User: A histidine sits in a loop at this site on UPF0235 protein DCR71_04990 from Dehalococcoidia. How does the starting antibody Fv meet it and its surroundings?

Target: MPLDLQNTDESHAKIAVQITPSASKNEVIGMQNDVLRIKISAPPVKGKANKELIDYLSHLLGISKDRLDIIKGHTSKNKLISIEGLSKISVLEKILSDTTR

Starting Fv: VH: QVQLQQSGPELVRPGVSVKISCKGSGHNFTLYWMHWVRQSHVKSLEWIGVIDPRDGDTNYNQRFKGKATMTVDKSSSTAYLELARLTSEDSAIYYCSRSGSDYRGAMDYWGQGTTLTVSS VL: DIMLTQSPLSLPVSLGDQASISCRSSQGLLYYNGKTYLEWYLQKPGQSPKLLIYKASNRFSGVPDRFSGSGSGTDFILKISRVEAEDLGVYYCFQGYDDTDTFGGGTKLEIK

Predicted structure:
């Protein structure tokens, strides 16, 4: 039997993000060159910024943290985030819906 | 059952390129990341990189950038590893192996290996 | 890159002995989701590596329960409670925590 894996062809998104850690609050800044810029209110130590990023995205998207993964850039401000069960269009719509306000 | 079938042994001269194939069967090819790993007598197991067959995204071990190129053909469920500018130091057994997106780095099924010999 | 250091390099045993193999990581492998991305593989002569343990302590399907993985942070141990002839070969630890995955140098389990 293969390892535990979600075994469906459900929608799957990968988004490139650039974080600015140690910010006063979590905040989506916007898109620049197909990269989502996000301020994160946690310091870049001992995975704290990574945890805060995942917590924040989980909140914004209304999905379980288990559906989010940093697949590239664990020690970098530039990261690639995998999201299970949502299309990239749906993810960006949910995250950026507040940009007009 | 899950199988990863690799292309046969290669004996080549220095300076040329070689392309090794890894054909998956018995599972949904696009749901699993494909890793490439090599093994030589001098250096133990070395991770070369991983490719997501869904979209072709790759992570390379920095030591193999410029040497190795990973690609996939979803229609044939086949992953490829191309090795350029071969030297005797590239002589090794090259393995493909798969992992799932939910389980980082767990390579649950491996190909049989492809022996590459670069004669001087 | 995360360096994995295995000890011993060679572990001679008698059949039926308990065996312990150590893997030390240059940094912690506990991920933000509470999981530790450390695996153990066995390579028998002439064969491809085979997965034994994933996420530090979970046995892969079909792996006998005499194999157990333990450890957290930077220090990990693979134990074999009663070594059998089919267990001989080279054991490798592996980390999937970082962008660049790495193997330990290997521990050869062999007969005295």

Advisor: Every structure and binding outcome here is computed rather than measured. Numbering runs sequentially along each chain, without an antibody scheme.

That histidine, target H74, hydrogen-bonds with light-chain Y31 and D99 and heavy-chain R104, which also forms a salt bridge with target D69. Light-chain Y32 lies against a target helix, heavy-chain W33 covers target K14 and I71, and heavy-chain D52, D55 and D57 pair with target K14.

User: Categorise heavy-chain D52T with light-chain Y32A, F60Y and D99Y: affinity-enhancing, affinity-reducing, or affinity-neutral.

Advisor: Strongly affinity-reducing in the prediction, with no reliable placement. The mutant removes an acid paired with target K14, the ring against the helix, and the aspartate bonding to target G73 and H74. Light-chain F60 only grazes the target beforehand, but no single change can be blamed.

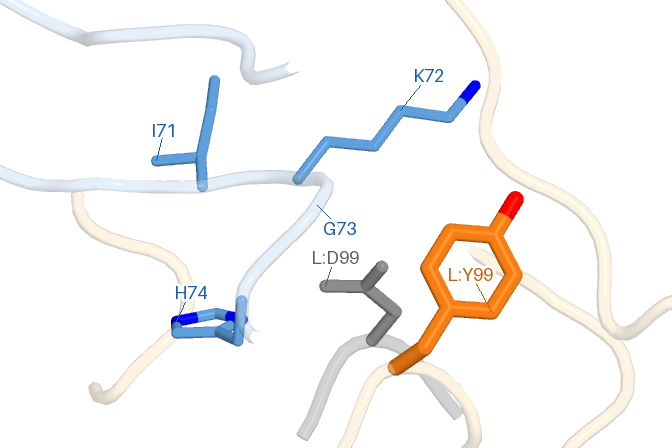
Light-chain D99Y overlaid on the earlier pose, with the old side chain gray, the new one orange, and target K72, G73 and H74 blue. In every panel, a dashed line is a polar contact in that particular model; some don't hold up in repeat predictions, and the text doesn't count them.

User: Classify heavy-chain R54S, Y103R and R104G with light-chain Y32R: enhancing, neutral, or detrimental to affinity?

Advisor: Highly detrimental, as modelled, and no dependable complex emerges. In the parent sequence, heavy-chain R54 bonds to target H12, heavy-chain R104 pairs with target D69, and light-chain Y32 covers the helix. Any of these losses could matter; heavy-chain Y103 has no stable contact to lose.

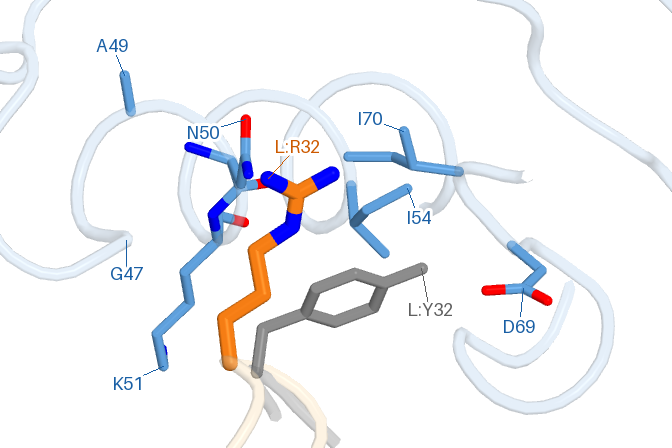
Light-chain Y32R overlaid on the earlier pose, beside target N50, K51 and I54.

User: Choose one label for heavy-chain Y32F: beneficial, detrimental, or neutral.

Advisor: Neutral, by prediction, so it is not kept. This CDR-H1 tyrosine only brushes target P2, and phenylalanine makes no lasting contact. Heavy-chain D102 also leaves target L5, apparently at little cost.

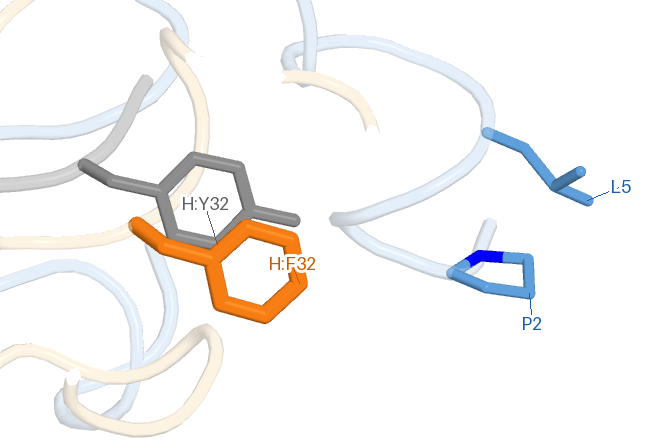
Heavy-chain Y32F with target P2 and L5.

User: True or false: compared with the parent sequence, heavy-chain D102H changes binding very little.

Advisor: False; predicted binding improves, and this mutant becomes the parent sequence. The CDR-H3 aspartate rests on target L5, whereas histidine lightly touches target D66 and D69. Removing a negative charge near those acids may help. Light-chain Y31 and D98 gain packing against target D69 and H74 respectively, while light-chain Y54 leaves target L3.

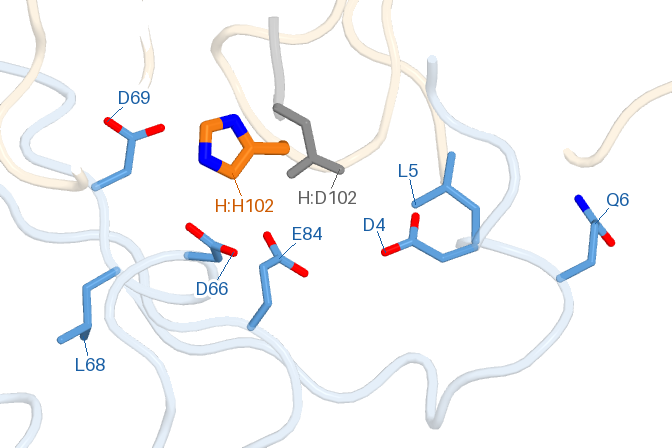
Heavy-chain D102H with target L5, D66 and D69.

User: Consider heavy-chain D52N and D55R with light-chain F60V and Y97R. Do they raise, lower, or preserve binding?

Advisor: They lower predicted binding sharply, leaving the pose unresolved. Both CDR-H2 aspartates pair with target K14, so neutralising one and reversing the other plausibly spoils that attraction. The light-chain positions have little or no target contact, though indirect effects remain possible.

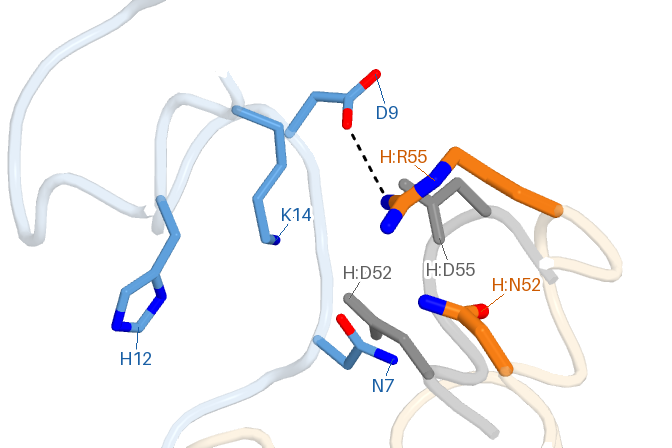
Heavy-chain D55R and D52N with target H12 and K14.

User: Categorise heavy-chain R54E: affinity-enhancing, affinity-reducing, or affinity-neutral.

Advisor: Affinity-reducing, as computed, so the parent sequence stays. The CDR-H2 arginine bonds to target H12 and pairs with target E84. Glutamate cannot replace that salt bridge and finds no steady partner here. The pose shifts, and heavy-chain N59 loses its packing against target K72.

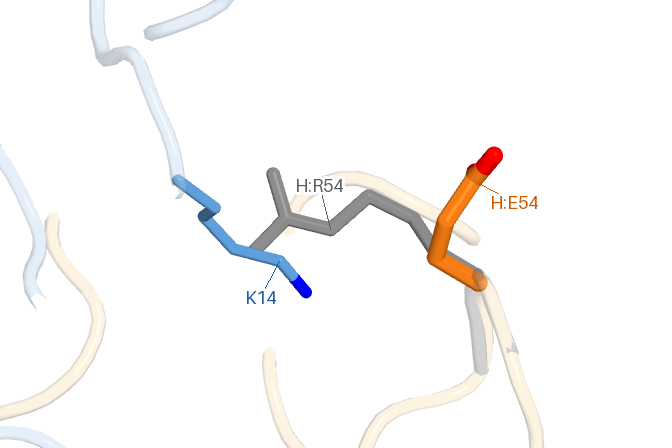
Heavy-chain R54E near target K14, with the old binder overlaid on the new pose.

User: Classify the effect of light-chain N33M on affinity: enhancing, neutral, or detrimental?

Advisor: Detrimental, with a large predicted loss. The CDR-L1 asparagine sits against target K65. A longer, nonpolar methionine may fit poorly, but without a trustworthy mutant structure, the contacts do not explain so large an effect.

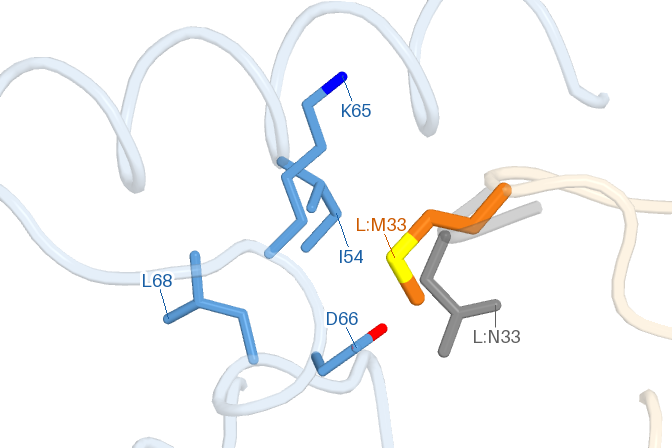
Light-chain N33M with target K65, D66 and L68.

User: Choose one label for heavy-chain L31F: beneficial, detrimental, or neutral.

Advisor: Neutral in the model, and not carried forward. Leucine in CDR-H1 skims target Q6, while phenylalanine lies along target N7, T8 and D9, with a backbone hydrogen bond to N7. Light-chain Y31 loses packing against target D69, which may offset the added surface.

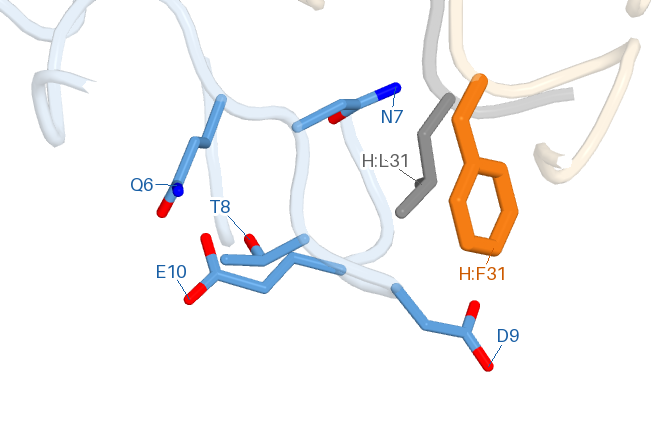
Heavy-chain L31F with target Q6, N7, T8 and D9.

User: True or false: heavy-chain S101K changes binding very little.

Advisor: True, as predicted, so the parent sequence stands. The CDR-H3 serine just reaches target E84, and lysine only grazes target D4, forming no salt bridge. The pose shifts, and light-chain Y31 again loses packing against target D69.

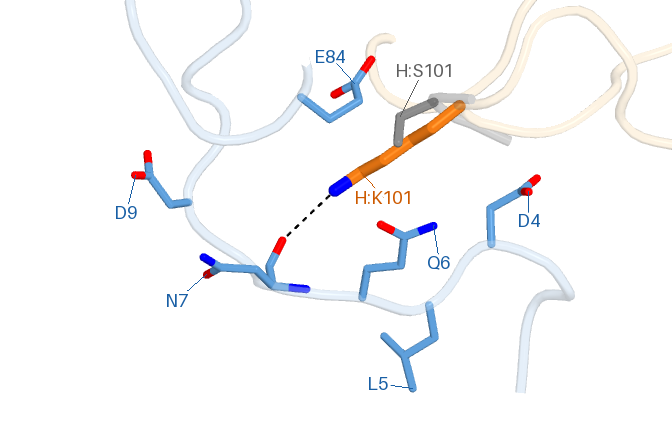
Heavy-chain S101K with target D4 and E84.

User: Consider light-chain Y32R alone. Does it raise, lower, or preserve binding?

Advisor: It lowers modelled binding greatly, and no credible pose remains. The tyrosine nestles among target G47, N50, K51, I54, I70 and H74, hydrogen-bonding to N50. Arginine probably cannot reproduce the ring's packing, and brings positive charge near target K51. This change alone could account for the decline of the earlier mutant containing it.

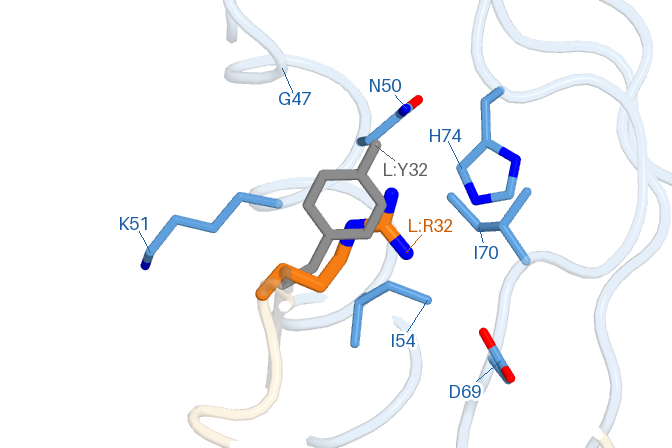
Light-chain Y32R with target N50, K51, I54 and I70.

User: Categorise heavy-chain Y103L: affinity-enhancing, affinity-reducing, or affinity-neutral.

Advisor: Affinity-neutral by computation, and not adopted. This CDR-H3 position trades tyrosine against target I71 for leucine against target D69, while heavy-chain R54 loses its hydrogen bond to target H12. The ring seems dispensable here.

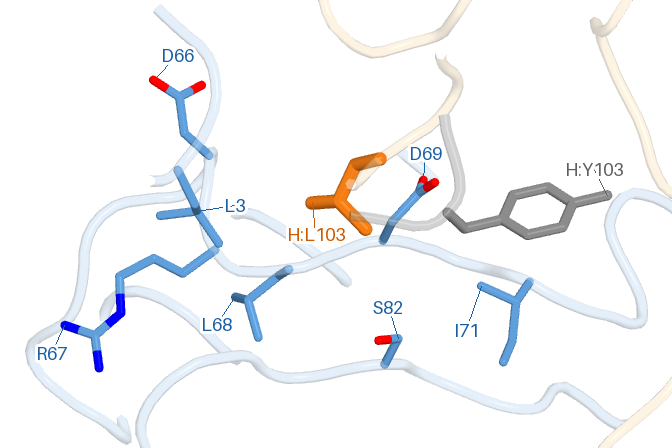
Heavy-chain Y103L with target D69 and I71.

User: Classify heavy-chain R54E, S99A, S101I and G105S together: enhancing, neutral, or detrimental?

Advisor: Enhancing, in the prediction, and this becomes the parent sequence. In a shifted pose, heavy-chain E54 pairs with target K14, replacing arginine's contacts with target H12 and E84. Heavy-chain I101 presses against target K14 and I71, where serine offers almost no packing. Heavy-chain positions 99 and 105 make no steady contact before or after.

Heavy-chain D55 and D57 switch from target K14 to K72, and heavy-chain N59 loses its bond to the target I71 backbone. Heavy-chain Y103 meets target L5, and heavy-chain R98 pairs with target D4, although heavy-chain D108 brings a like charge close. Since R54E alone is unfavourable, its effect seems to depend on the accompanying changes, none of which earns separate credit.

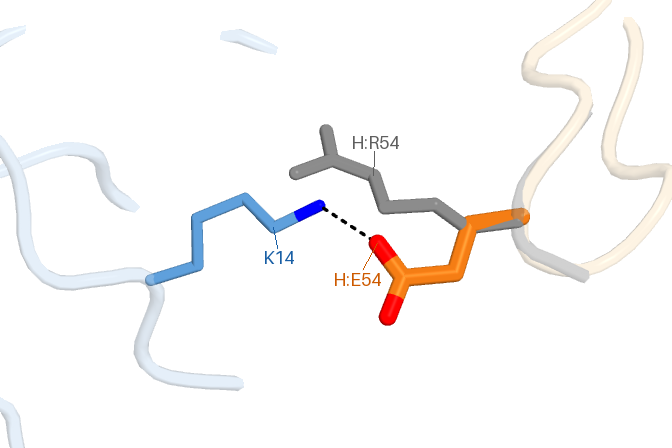
Heavy-chain R54E and target K14, with the old binder overlaid on the new pose.

User: Choose one label for heavy-chain D55Y and D108E with light-chain Y54F and D99G: beneficial, detrimental, or neutral.

Advisor: Detrimental, by a wide predicted margin, with no settled pose. The mutant removes acids that engage target K72 and the G73–H74 loop. The milder changes, heavy-chain D108E and light-chain Y54F, both alter residues against target L5. Their shares of the loss cannot be separated.

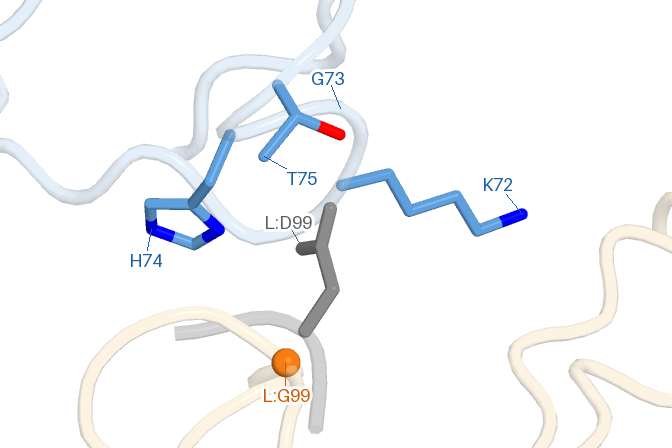
Light-chain D99G overlaid on the earlier pose, beside target G73 and H74.

User: True or false: heavy-chain W33S and D57N with light-chain Y32E and Y54E change binding very little.

Advisor: False; computed binding deteriorates severely, and placement becomes uncertain. The changes strip away rings lying against target I71 and K72, the helix, and L5, along with a charge paired with target K72. Small or acidic replacements probably cover those surfaces poorly.

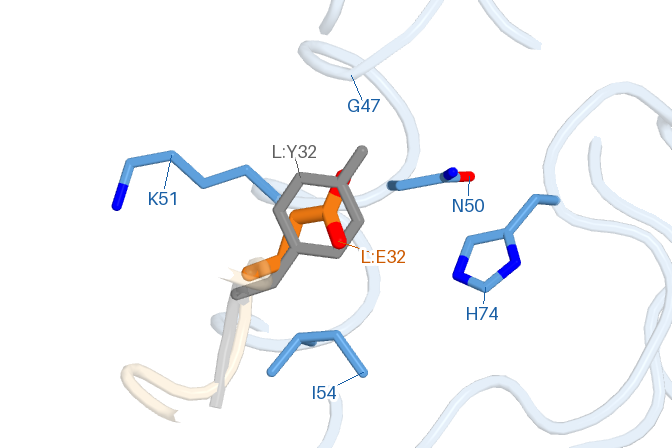
Light-chain Y32E with target G47, N50, K51 and I54.

User: Consider heavy-chain E54D, I101L and Y103H with light-chain N33G. Do they raise, lower, or preserve binding?

Advisor: They lower expected binding substantially. Heavy-chain D54 loses the salt bridge to target K14, perhaps because it is shorter. Heavy-chain L101 moves from target K14 and I71 to N7 and H12, while heavy-chain H103 stays on target L5. Light-chain G33 loses the bond to the target L68 backbone, which light-chain K35 picks up. Heavy-chain R98 and Y109 also release target D4. Even similar side chains can accompany broad rearrangement, though no single cause is isolated.

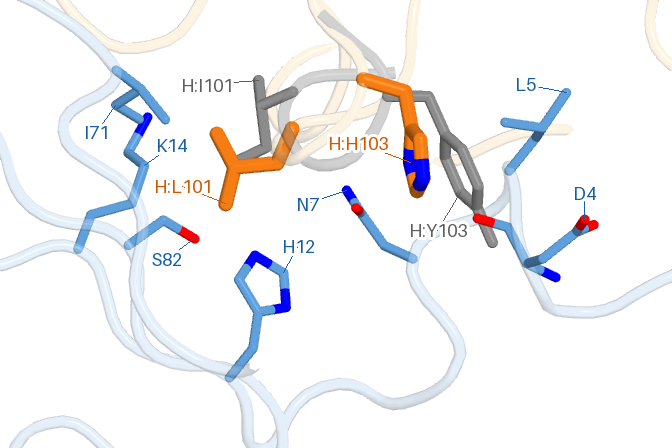
Heavy-chain I101L and Y103H with target L5, N7, H12, K14 and I71.

User: Categorise light-chain D99S: affinity-enhancing, affinity-reducing, or affinity-neutral.

Advisor: Affinity-reducing, as modelled. The CDR-L3 aspartate hydrogen-bonds to target H74 and the backbone of target G73 and H74. Serine keeps none of this, suggesting that the carboxylate's reach and acceptor oxygens matter. Heavy-chain R98 and D108 also lose their bonds to target D4 and L5.

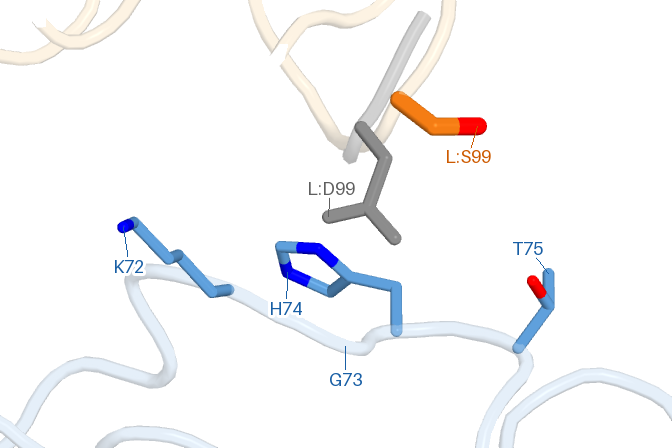
Light-chain D99S with target G73 and H74.

User: Classify heavy-chain Y32P, W33L, E54R and R104G: enhancing, neutral, or detrimental?

Advisor: Strongly detrimental in the prediction, without a convincing pose, so the parent sequence stays. The changes remove rings against target Q6, I71 and K72, reverse the charge facing target K14, and delete the salt bridge to target D69. Proline and glycine may also disturb the loops.

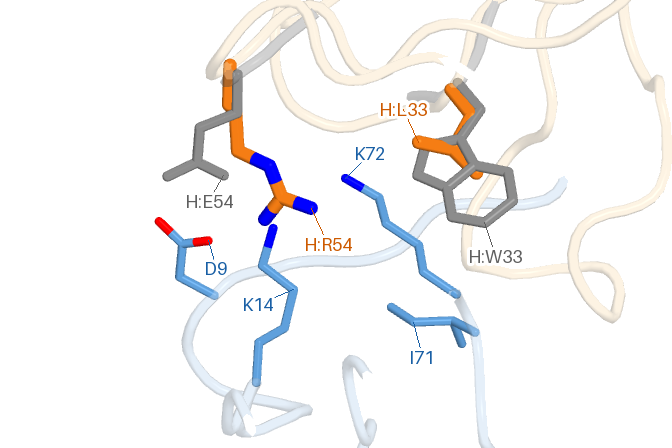
Heavy-chain W33L and E54R overlaid on the earlier pose, near target K14, I71 and K72.

User: Which design comes out best, and what does this target want from a binder?

Advisor: The best carries heavy-chain R54E, S99A, S101I, D102H and G105S. Its predicted binding is far better than the starting design's, with moderate confidence in the interface.

Final Fv: VH: QVQLQQSGPELVRPGVSVKISCKGSGHNFTLYWMHWVRQSHVKSLEWIGVIDPEDGDTNYNQRFKGKATMTVDKSSSTAYLELARLTSEDSAIYYCSRAGIHYRSAMDYWGQGTTLTVSS VL: DIMLTQSPLSLPVSLGDQASISCRSSQGLLYYNGKTYLEWYLQKPGQSPKLLIYKASNRFSGVPDRFSGSGSGTDFILKISRVEAEDLGVYYCFQGYDDTDTFGGGTKLEIK

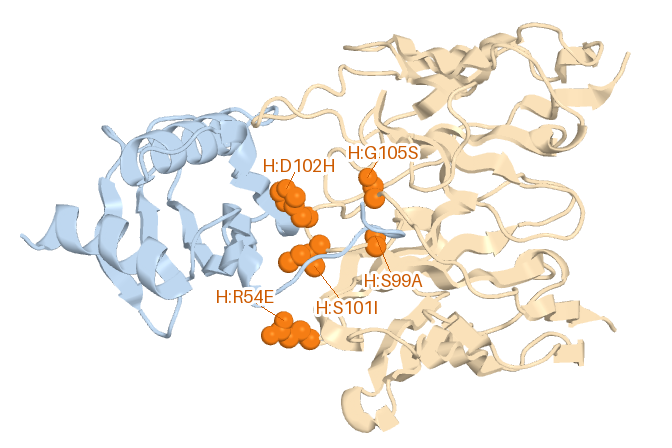
The final complex, with the target pale blue, the binder pale orange, and side chains that differ from the start as orange spheres.

The predictions favor an aromatic ring at light-chain 32 against the target helix, aspartate at light-chain 99 beside target H74, and asparagine at light-chain 33. Single changes support these, as they do histidine over aspartate at heavy-chain 102.

Contacts and combined changes suggest the rest: acids at heavy-chain 52, 55 and 57 around target K72, heavy-chain W33 and I101 over target I71, and heavy-chain R98 and R104 opposite target D4 and D69. Glutamate at heavy-chain 54 is favored only alongside the accompanying CDR-H3 changes.

They argue against charging the ring position on the helix, trimming the aspartate at target H74, or stripping the CDR-H2 acids. Extra contact at the rim, as at heavy-chain 31, brings no predicted gain by itself.